User: My target is the multidrug resistance operon repressor from Pseudoalteromonas, and my binder is a nanobody.

Target sequence: MKIDLEHFLPYQLNQMANHISDDFARVYQQKYDLTIPQWRVLANLAQYGKSSAKDLCTQANMDKSTVSRAIKSLLQRGYIEAELNQQDKRVTQVMLNEQGNAIYKLIAHDAQNWEAQLAKKFTKQQQAQLLNLLKELKGAL

Starting design: QLQLVESGGGLVQAGGSMRLSCAASRNVILLIKGWHRQAPGKQRELVAKIAVGGTSAADSVKGRFTISRDNTKNTVYLQMNSLKVEDTAVYYCAALLVEELEFYWGQGTQVTVSS

Structure prediction before any mutation:
């Protein structure tokens, strides 16, 4: 038997996630010269605070080499800082600095506008149903 | 292997000044360069650091110690003015090696401030 990709949930969810991520990237790539991984690192640091590269891999669902390259670029561009973990000094942690927080806030504003435009195509009930189904799917795995 | 080498330590009278230097053994990209110190019986503490986003210093040394760098020599300096006996410690430089995302430490230089 063969799998029909048009009706195969793992394939469709992955394809949709990539499509959404690519479309949203138009909000910040040209304007701020940031890659998708760099944005994801900034957003996760804003959400969860200082984090290790390992934490960021888990939080952002990105591989180690991709996270490492994003961290190096953001350090060199002056959007994030690094320090040793006080509880385990073998672990390097990163966090947003003032400039990183500032650019995050600008992008977050544009992100809200982008999401609002997308949301206009759906009722509030449809939006709630989608989020609830995604949550239920995550729990069944 | 990267080595960070401190120099400039020694004996100085209270109220005096001293400049510490930290040089890298290889020409590599280093960020988040800083100075730490450890007094006898105490934990190692951050004294000052310099990063792309700016500098910072511990409250106990603010206004007296200044961190700076010379990118052409890949060297970091700690200018210590108005030294107090309480500043007596082993001073260590540390930096992030960007290509490895790991901090490296020097072996330390003794600073002794006499009254």
């Amino acid at each position: 038997m063969k799998i029909d990709l048009e009706h195969f949930l793992p394939y469709q969810l992955n394809q949709m996630a990539n499509h959404i991520s690519d479309d949203f990237a138009r909000v910040y790539q040209q304007k701020y010269d940031l890659t998708i991984p760099q944005w994801r690192v900034l957003a996760n640091l804003a959400q969860y605070g200082k984090s290790s590269a390992k934490d960021l891999c888990t939080q952002a669902n990105m591989d180690k080499s991709t996270v490492s390259r994003a961290i190096k670029s953001l350090l060199q561009r002056g959007y994030i800082e690094a320090e040793l973990n006080q509880q385990d000094k073998r672990v390097t942690q990163v966090m947003l600095n003032e400039q990183g927080n500032a650019i995050y806030k600008l992008i977050a504003h544009d992100a809200q506008n982008w999401e609002a435009q997308l949301a206009k195509k759906f009722t509030k009930q449809q939006q709630a149903q989608l989020l609830n189904l995604l949550k239920e799917l995550k729990g069944a795995l | 292997q990267l080595q960070l080498v401190e120099s400039g330590g020694g004996l100085v009278q209270a109220g005096g000044s001293m400049r510490l230097s930290c040089a890298a053994s290889r020409n590599v990209i280093l960020l988040i360069k800083g100075w730490h110190r450890q007094a006898p019986g105490k934990q190692r503490e951050l004294v000052a650091k310099i990063a792309v986003g700016g500098t910072s210093a511990a409250d106990s040394v603010k206004g007296r110690f200044t961190i700076s760098r010379d990118n052409t020599k890949n060297t970091v300096y700690l200018q210590m003015n108005s030294l107090k006996v309480e500043d007596t410690a082993v001073y260590y430089c540390a930096a992030l090696l960007v290509e490895e995302l790991e901090f490296y430490w020097g072996q330390g230089t003794q600073v002794t401030v006499s009254s």

How does this design sit on the target?

Reply: It covers a target helix running through Lys72, Leu75 and Gln76, and a strand from Glu81 to Leu84. The binder's Leu31, Leu96, Val98, Glu99 and Leu101 meet the helix, while its Ile32, Lys49, Phe103 and Trp105 line the strand. Binder Val52 rests on the loop between them.

All structures and binding effects here are model predictions, with no experiment behind them. Residues are numbered sequentially along each chain, without an antibody numbering scheme. Each candidate is built on, and compared with, the best design so far, called the baseline.

User: What happens with L101W and F103R together?

Reply: Both sit in CDR3. Leu101 lies against target Ser68, Ile71 and Lys72 and makes a backbone hydrogen bond to Thr92, while Phe103 covers target Ala82, Glu83, Leu84 and Thr92. The candidate scores far below the baseline and is dropped. No reliable pose emerges. Crowding by tryptophan or the loss of aromatic packing could be responsible, but their effects cannot be separated.

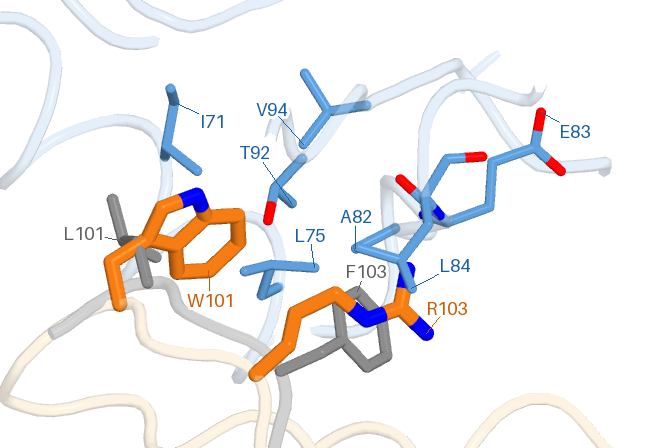
L101W and F103R are laid onto the earlier pose near target Ile71, Leu75, Ala82 and Leu84, with old side chains gray, new ones orange and target residues blue. Only one of the repeated predictions is pictured each time, with dashes for its possible hydrogen bonds; the discussion ignores those that don't recur across predictions.

User: How about I32W?

Reply: Ile32, in CDR1, touches target Ala82. Predicted affinity falls with tryptophan, so the starting design stays. The binding geometry is uncertain, though the large ring may fit poorly beside the strand.

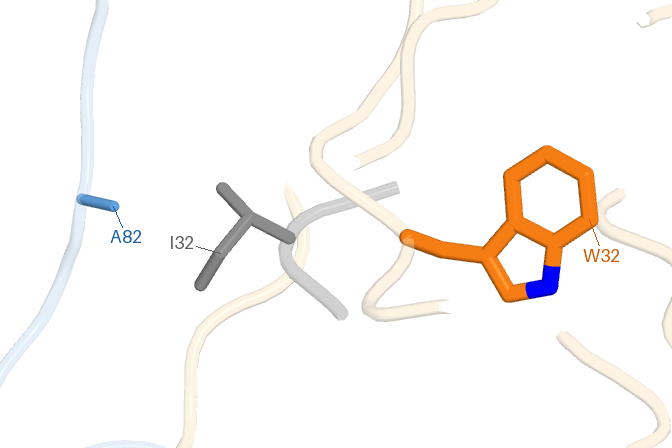
I32W is overlaid on the earlier pose beside target Ala82.

User: And I32Q at the same position?

Reply: This replaces the same nonpolar contact with target Ala82. The candidate scores far above the baseline and takes its place. Gln32 still touches Ala82 and adds a hydrogen bond to its backbone, which an isoleucine side chain cannot make. Satisfying a polar backbone group on the strand probably explains much of the gain.

Elsewhere, binder Ala51 meets target Glu81, binder Leu96 reaches target Ala82, and binder Gly53 forms a backbone hydrogen bond to target Gln99. The binder's Leu101 and Phe103 lose their packing with target Ser68 and Thr92, respectively.

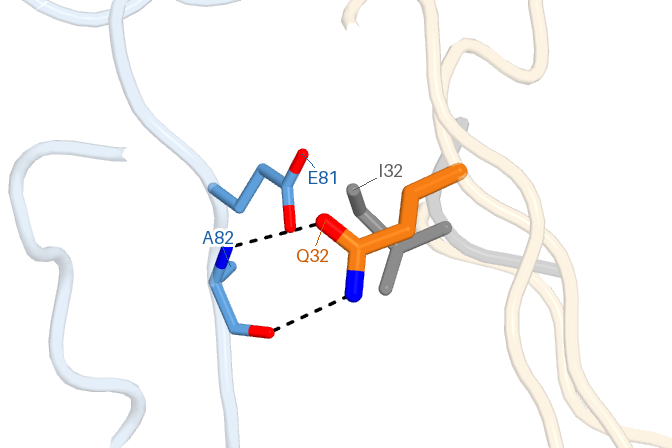
I32Q is shown with target Glu81 and Ala82.

User: With Gln32 in place, what does L96E do?

Reply: Leu96, in CDR3, bridges target Leu75 on the helix and Ala82 on the strand. Predicted affinity falls sharply, and leucine is retained. The model cannot place this candidate with confidence. A likely cause is the cost of stripping water from a charged carboxylate to set it between nonpolar side chains.

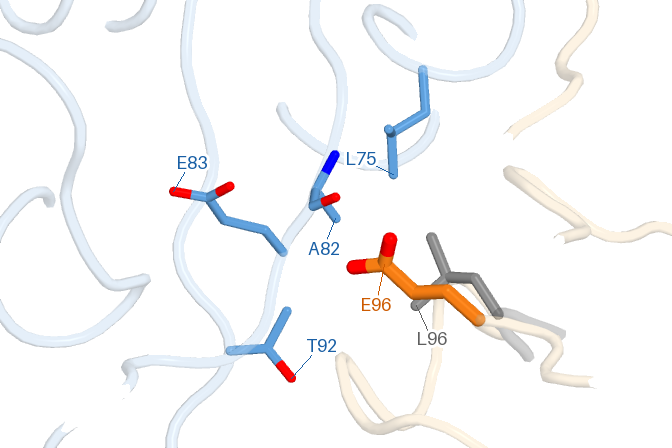
L96E is laid onto the earlier pose among target Leu75, Ala82, Glu83 and Thr92.

User: What about reversing a charge with E102R?

Reply: Glu102, also in CDR3, only grazes target Thr92. Predicted affinity rises, and Arg102 joins the baseline. The arginine is just as marginal at Thr92, but other contacts shift. Binder Gln32 and Leu101 gain packing with target Glu81 and Lys72, respectively. Binder Ala51 leaves target Glu81, binder Leu101 stops packing against target Thr92, and binder Glu99 loses a salt bridge to target Lys72. These mixed changes do not clearly explain the gain.

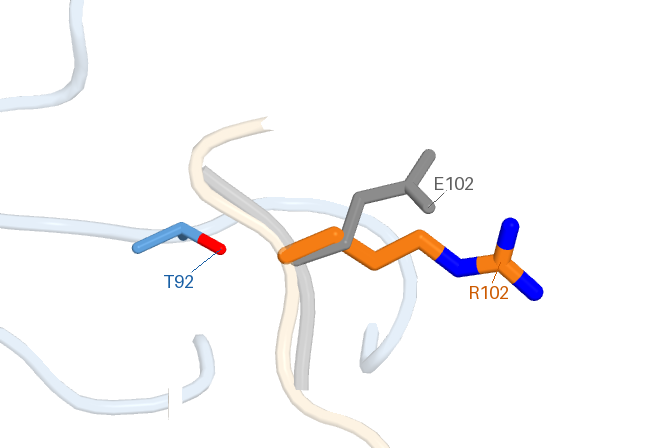
E102R appears next to target Thr92.

User: How does L31S fare with Q32Y?

Reply: In CDR1, Leu31 leans on target Leu75 and Gln76, while Gln32 touches target Glu81 and Ala82 and bonds to the latter's backbone. The pair scores far below the baseline and is set aside. Ser31 and Tyr32 hardly reach target Leu75 and Ala82, although binder Ile29 picks up target Gln76. Losing the glutamine's hydrogen bond is a plausible cause, but serine may contribute too.

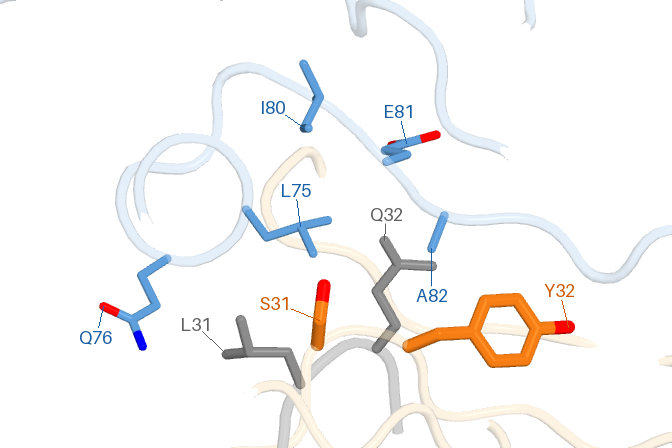
L31S and Q32Y are shown with target Leu75, Gln76, Glu81 and Ala82.

User: And Q32F combined with L101W?

Reply: Gln32 holds the target strand at Glu81 and Ala82. Leu101 contacts target Ile71 and Lys72, with its backbone bond to Thr92. Predicted affinity falls steeply, so neither substitution is kept. There is no dependable pose to inspect. Phenylalanine cannot supply glutamine's hydrogen bond, and tryptophan may crowd the helix, so either could be costly.

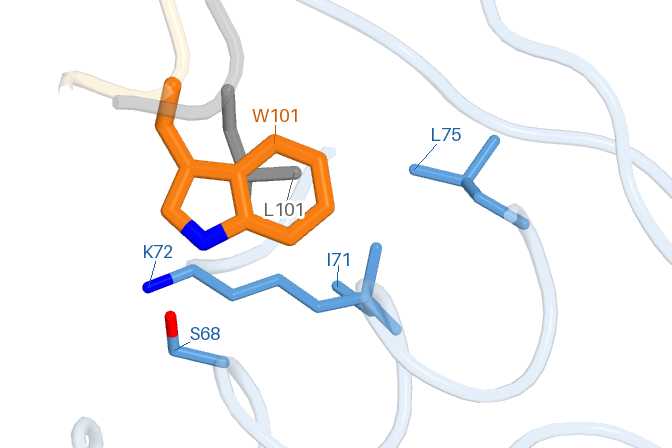
L101W is superimposed on the earlier pose near target Ser68, Ile71, Lys72 and Leu75.

User: What comes of K49R with L101R?

Reply: Lys49, in CDR2, forms a salt bridge with target Glu81, and Leu101 sits against target Ile71 and Lys72. This candidate scores far below the baseline, which stands. Its placement is unresolved. Arginine preserves the charge at binder position 49 but changes its geometry, and at 101 it might put a positive charge close to target Lys72. Neither effect is isolated.

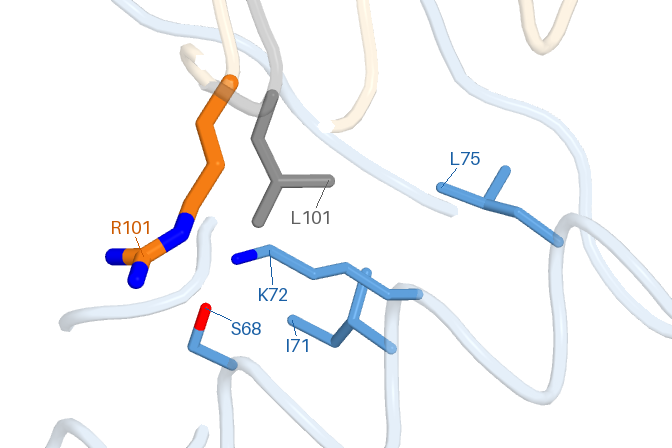
L101R is laid onto the earlier pose beside target Ser68, Ile71, Lys72 and Leu75.

User: What does shortening a side chain with E99D do?

Reply: Glu99, in CDR3, makes a backbone hydrogen bond to target Lys72. Predicted affinity is essentially unchanged, and Glu99 stays. Asp99 forms a salt bridge with that lysine, and binder Ala51 regains target Glu81, while binder Gln32 and Leu101 lose packing with target Glu81 and Lys72. The gains and losses may cancel.

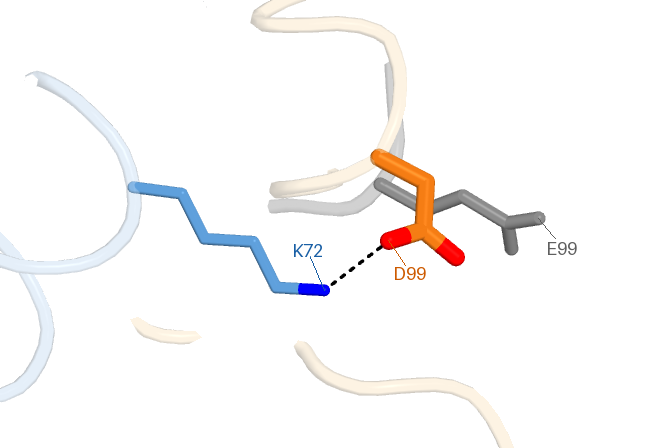
E99D is shown with target Lys72.

User: How about V52Q?

Reply: Val52, in CDR2, rests on Gly78 in the target's loop. The candidate scores about level with the baseline and is not adopted. Gln52 keeps that contact and adds a hydrogen bond to the backbone of target Gln76. The new bond may merely repay the cost of displacing water and fixing a flexible side chain.

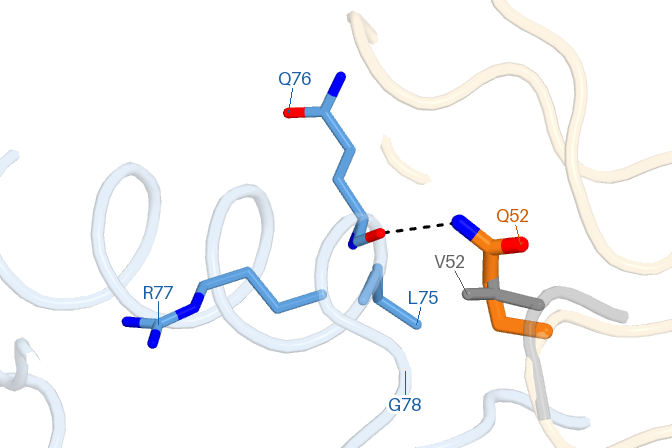
V52Q appears beside target Leu75, Gln76, Arg77 and Gly78.

User: What happens with L31N alone?

Reply: Leu31 touches target Leu75 and Gln76. Predicted affinity holds roughly steady, and the baseline is kept. Asn31 makes no consistent contact, and binder Leu101 slips off target Lys72. This suggests that leucine's packing at position 31 contributes little overall.

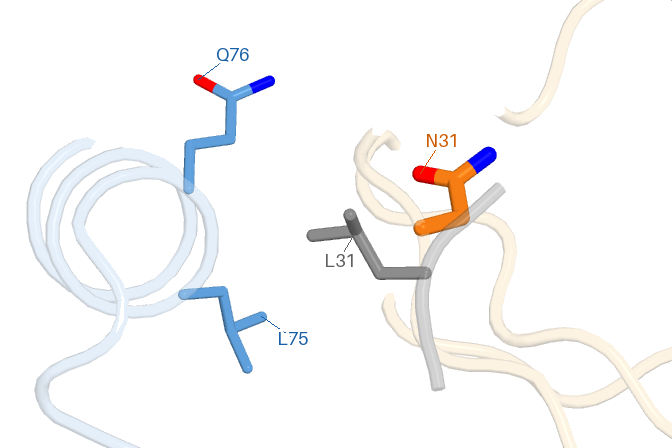
L31N is shown near target Leu75 and Gln76.

User: And L31P together with V98L?

Reply: Leu31 has those same helix contacts, and Val98, in CDR3, touches target Lys72. The pair scores above the baseline, so both substitutions carry forward. Pro31 retains target Leu75, while Leu98 spreads across target Lys72, Leu75 and Gln76. Target Glu81 now meets binder Ala51 instead of Gln32. The longer leucine may cover the helix more fully, and proline may stiffen CDR1, but neither can be credited alone.

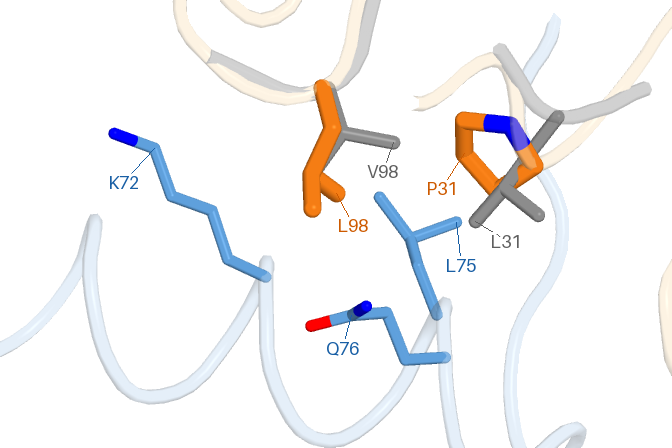
L31P and V98L are shown with target Lys72, Leu75 and Gln76.

User: What does L30F do on that baseline?

Reply: Leu30, in CDR1, has no lasting contact with the target. The candidate scores about the same, and leucine remains. Phe30 finds no stable partner either, which probably explains why the extra bulk matters so little.

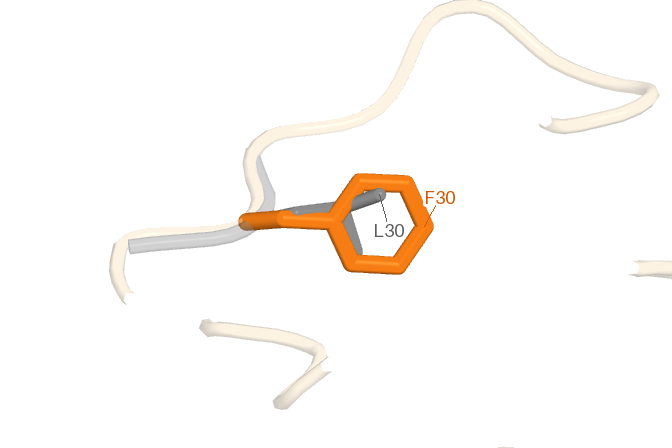
L30F is shown with no target residue close enough to draw.

User: And A51N?

Reply: Ala51, in CDR2, lies against target Glu81. Predicted affinity hardly moves, so alanine stays. Asn51 only brushes the glutamate, suggesting that this small contact is a minor part of the interface.

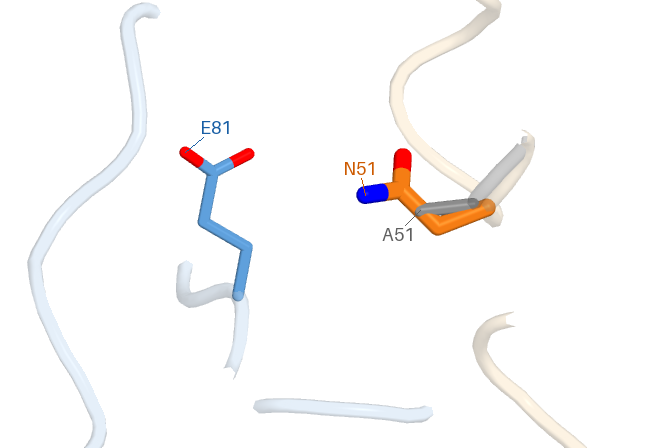
A51N appears beside target Glu81.

User: What about adding a side chain with G53T?

Reply: Gly53, in CDR2, has a backbone hydrogen bond to target Gln99. The candidate scores on a par with the baseline and is not carried forward. Thr53 trades that bond for one to target Glu81 and nestles against target Gly78 and Gln99. Binder Gln32 regains target Glu81, while binder Pro31 loses target Leu75. The exchange appears to be roughly even.

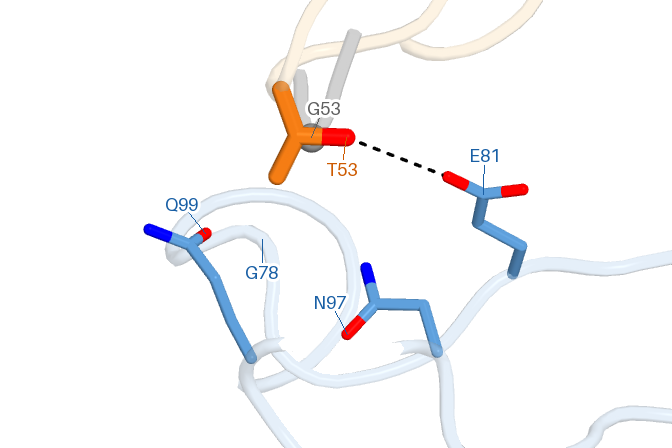
G53T is shown among target Gly78, Glu81, Asn97 and Gln99.

User: How does F103M fare?

Reply: Phe103 spans target Ala82, Glu83 and Leu84. With methionine, predicted affinity falls, and phenylalanine is retained. Met103 keeps only Leu84, although the binder's framework Trp105 gains target Lys89. A broad, rigid ring probably covers this strand better than a narrow, flexible chain.

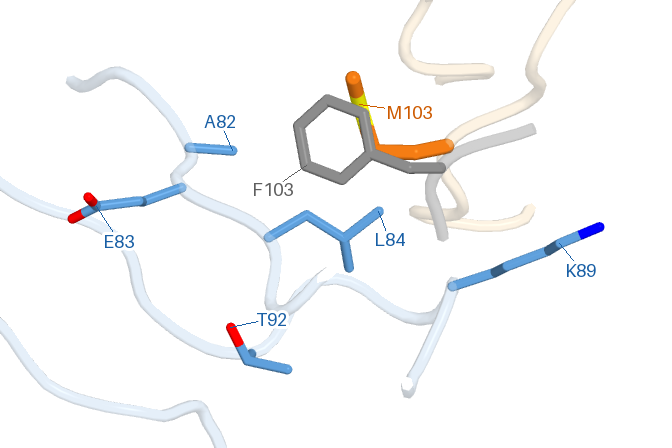
F103M is shown with target Ala82, Glu83, Leu84, Lys89 and Thr92.

User: What about L98G with R102K?

Reply: Leu98 covers target Lys72, Leu75 and Gln76, whereas Arg102 just skims target Thr92. The candidate scores below the baseline and is dropped. Gly98 scarcely reaches Lys72, and Lys102 stays peripheral. Target Lys72 also loses its backbone bond with binder Glu99 and its packing with binder Leu101. That leucine shifts to target Thr92 and Val94, and binder Leu96 gains target Ala82. Reduced helix coverage and a looser CDR3 are plausible causes, though the lysine substitution may share the cost.

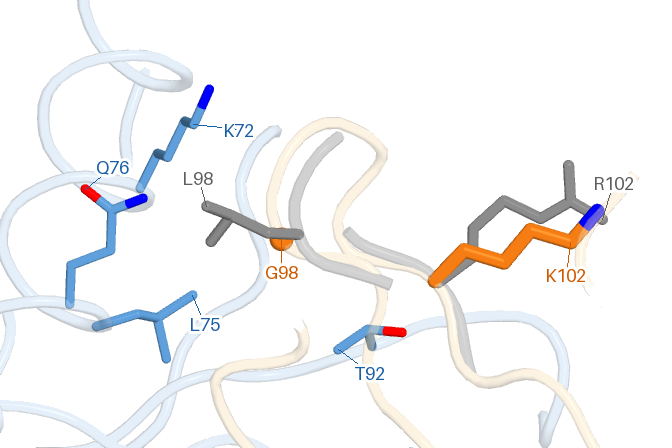
L98G and R102K appear with target Lys72, Leu75, Gln76 and Thr92.

User: And R102S with F103Y?

Reply: Arg102 is in faint contact with target Thr92, and Phe103 lies along target Ala82, Glu83 and Leu84. Predicted affinity falls, leaving the baseline in place. Ser102 remains marginal. Tyr103 keeps Ala82 and Leu84 and hydrogen-bonds to the Ala82 backbone, but loses Glu83. The hydroxyl may displace the ring, or removing arginine may undo its earlier benefit.

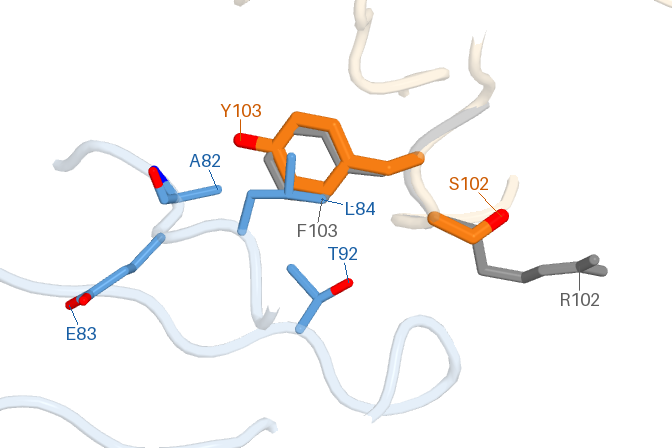
R102S and F103Y are shown with target Ala82, Glu83, Leu84 and Thr92.

User: Which design ranks highest overall?

Reply: The one carrying L31P, I32Q, V98L and E102R. It scores far above the starting design, and its interface is predicted with confidence.

Its sequence is: QLQLVESGGGLVQAGGSMRLSCAASRNVILPQKGWHRQAPGKQRELVAKIAVGGTSAADSVKGRFTISRDNTKNTVYLQMNSLKVEDTAVYYCAALLLEELRFYWGQGTQVTVSS

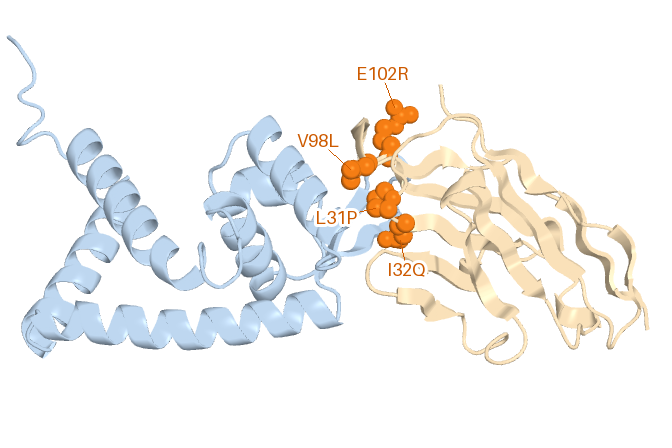
The whole final complex shows the target in pale blue and the binder in pale orange, with side chains that differ from the start as orange spheres.

User: What does this target want from a binder?

Reply: The predictions favor nonpolar coverage of the helix, paired with a well-placed hydrogen bond to the strand. On the strand, they favor binder Gln32, which bonds to the backbone of target Ala82, and binder Phe103, which spreads from Ala82 to Leu84. On the helix, they favor leucines at binder positions 96, 98 and 101, facing target Ile71, Lys72, Leu75 and Gln76. The evidence is clearest for Leu96, since the other two change only in paired substitutions.

Binder Arg102 is preferred to glutamate for reasons the contacts leave open, and Pro31 is supported in combination with Leu98. The top design also keeps the salt bridge from binder Lys49 to target Glu81 and the contact of binder Trp105 with target Leu84, though no candidate isolates their worth.

The predictions disfavor a negative charge at binder position 96, tryptophan at 32 and methionine at 103. Pairs that put another aromatic residue at 32, glycine at 98, or tryptophan or arginine at 101 also score below their baselines. The single substitutions at 30, 31, 51, 52, 53 and 99 make little difference, even where they form a new hydrogen bond or salt bridge, so an added polar contact is not enough by itself to raise predicted affinity.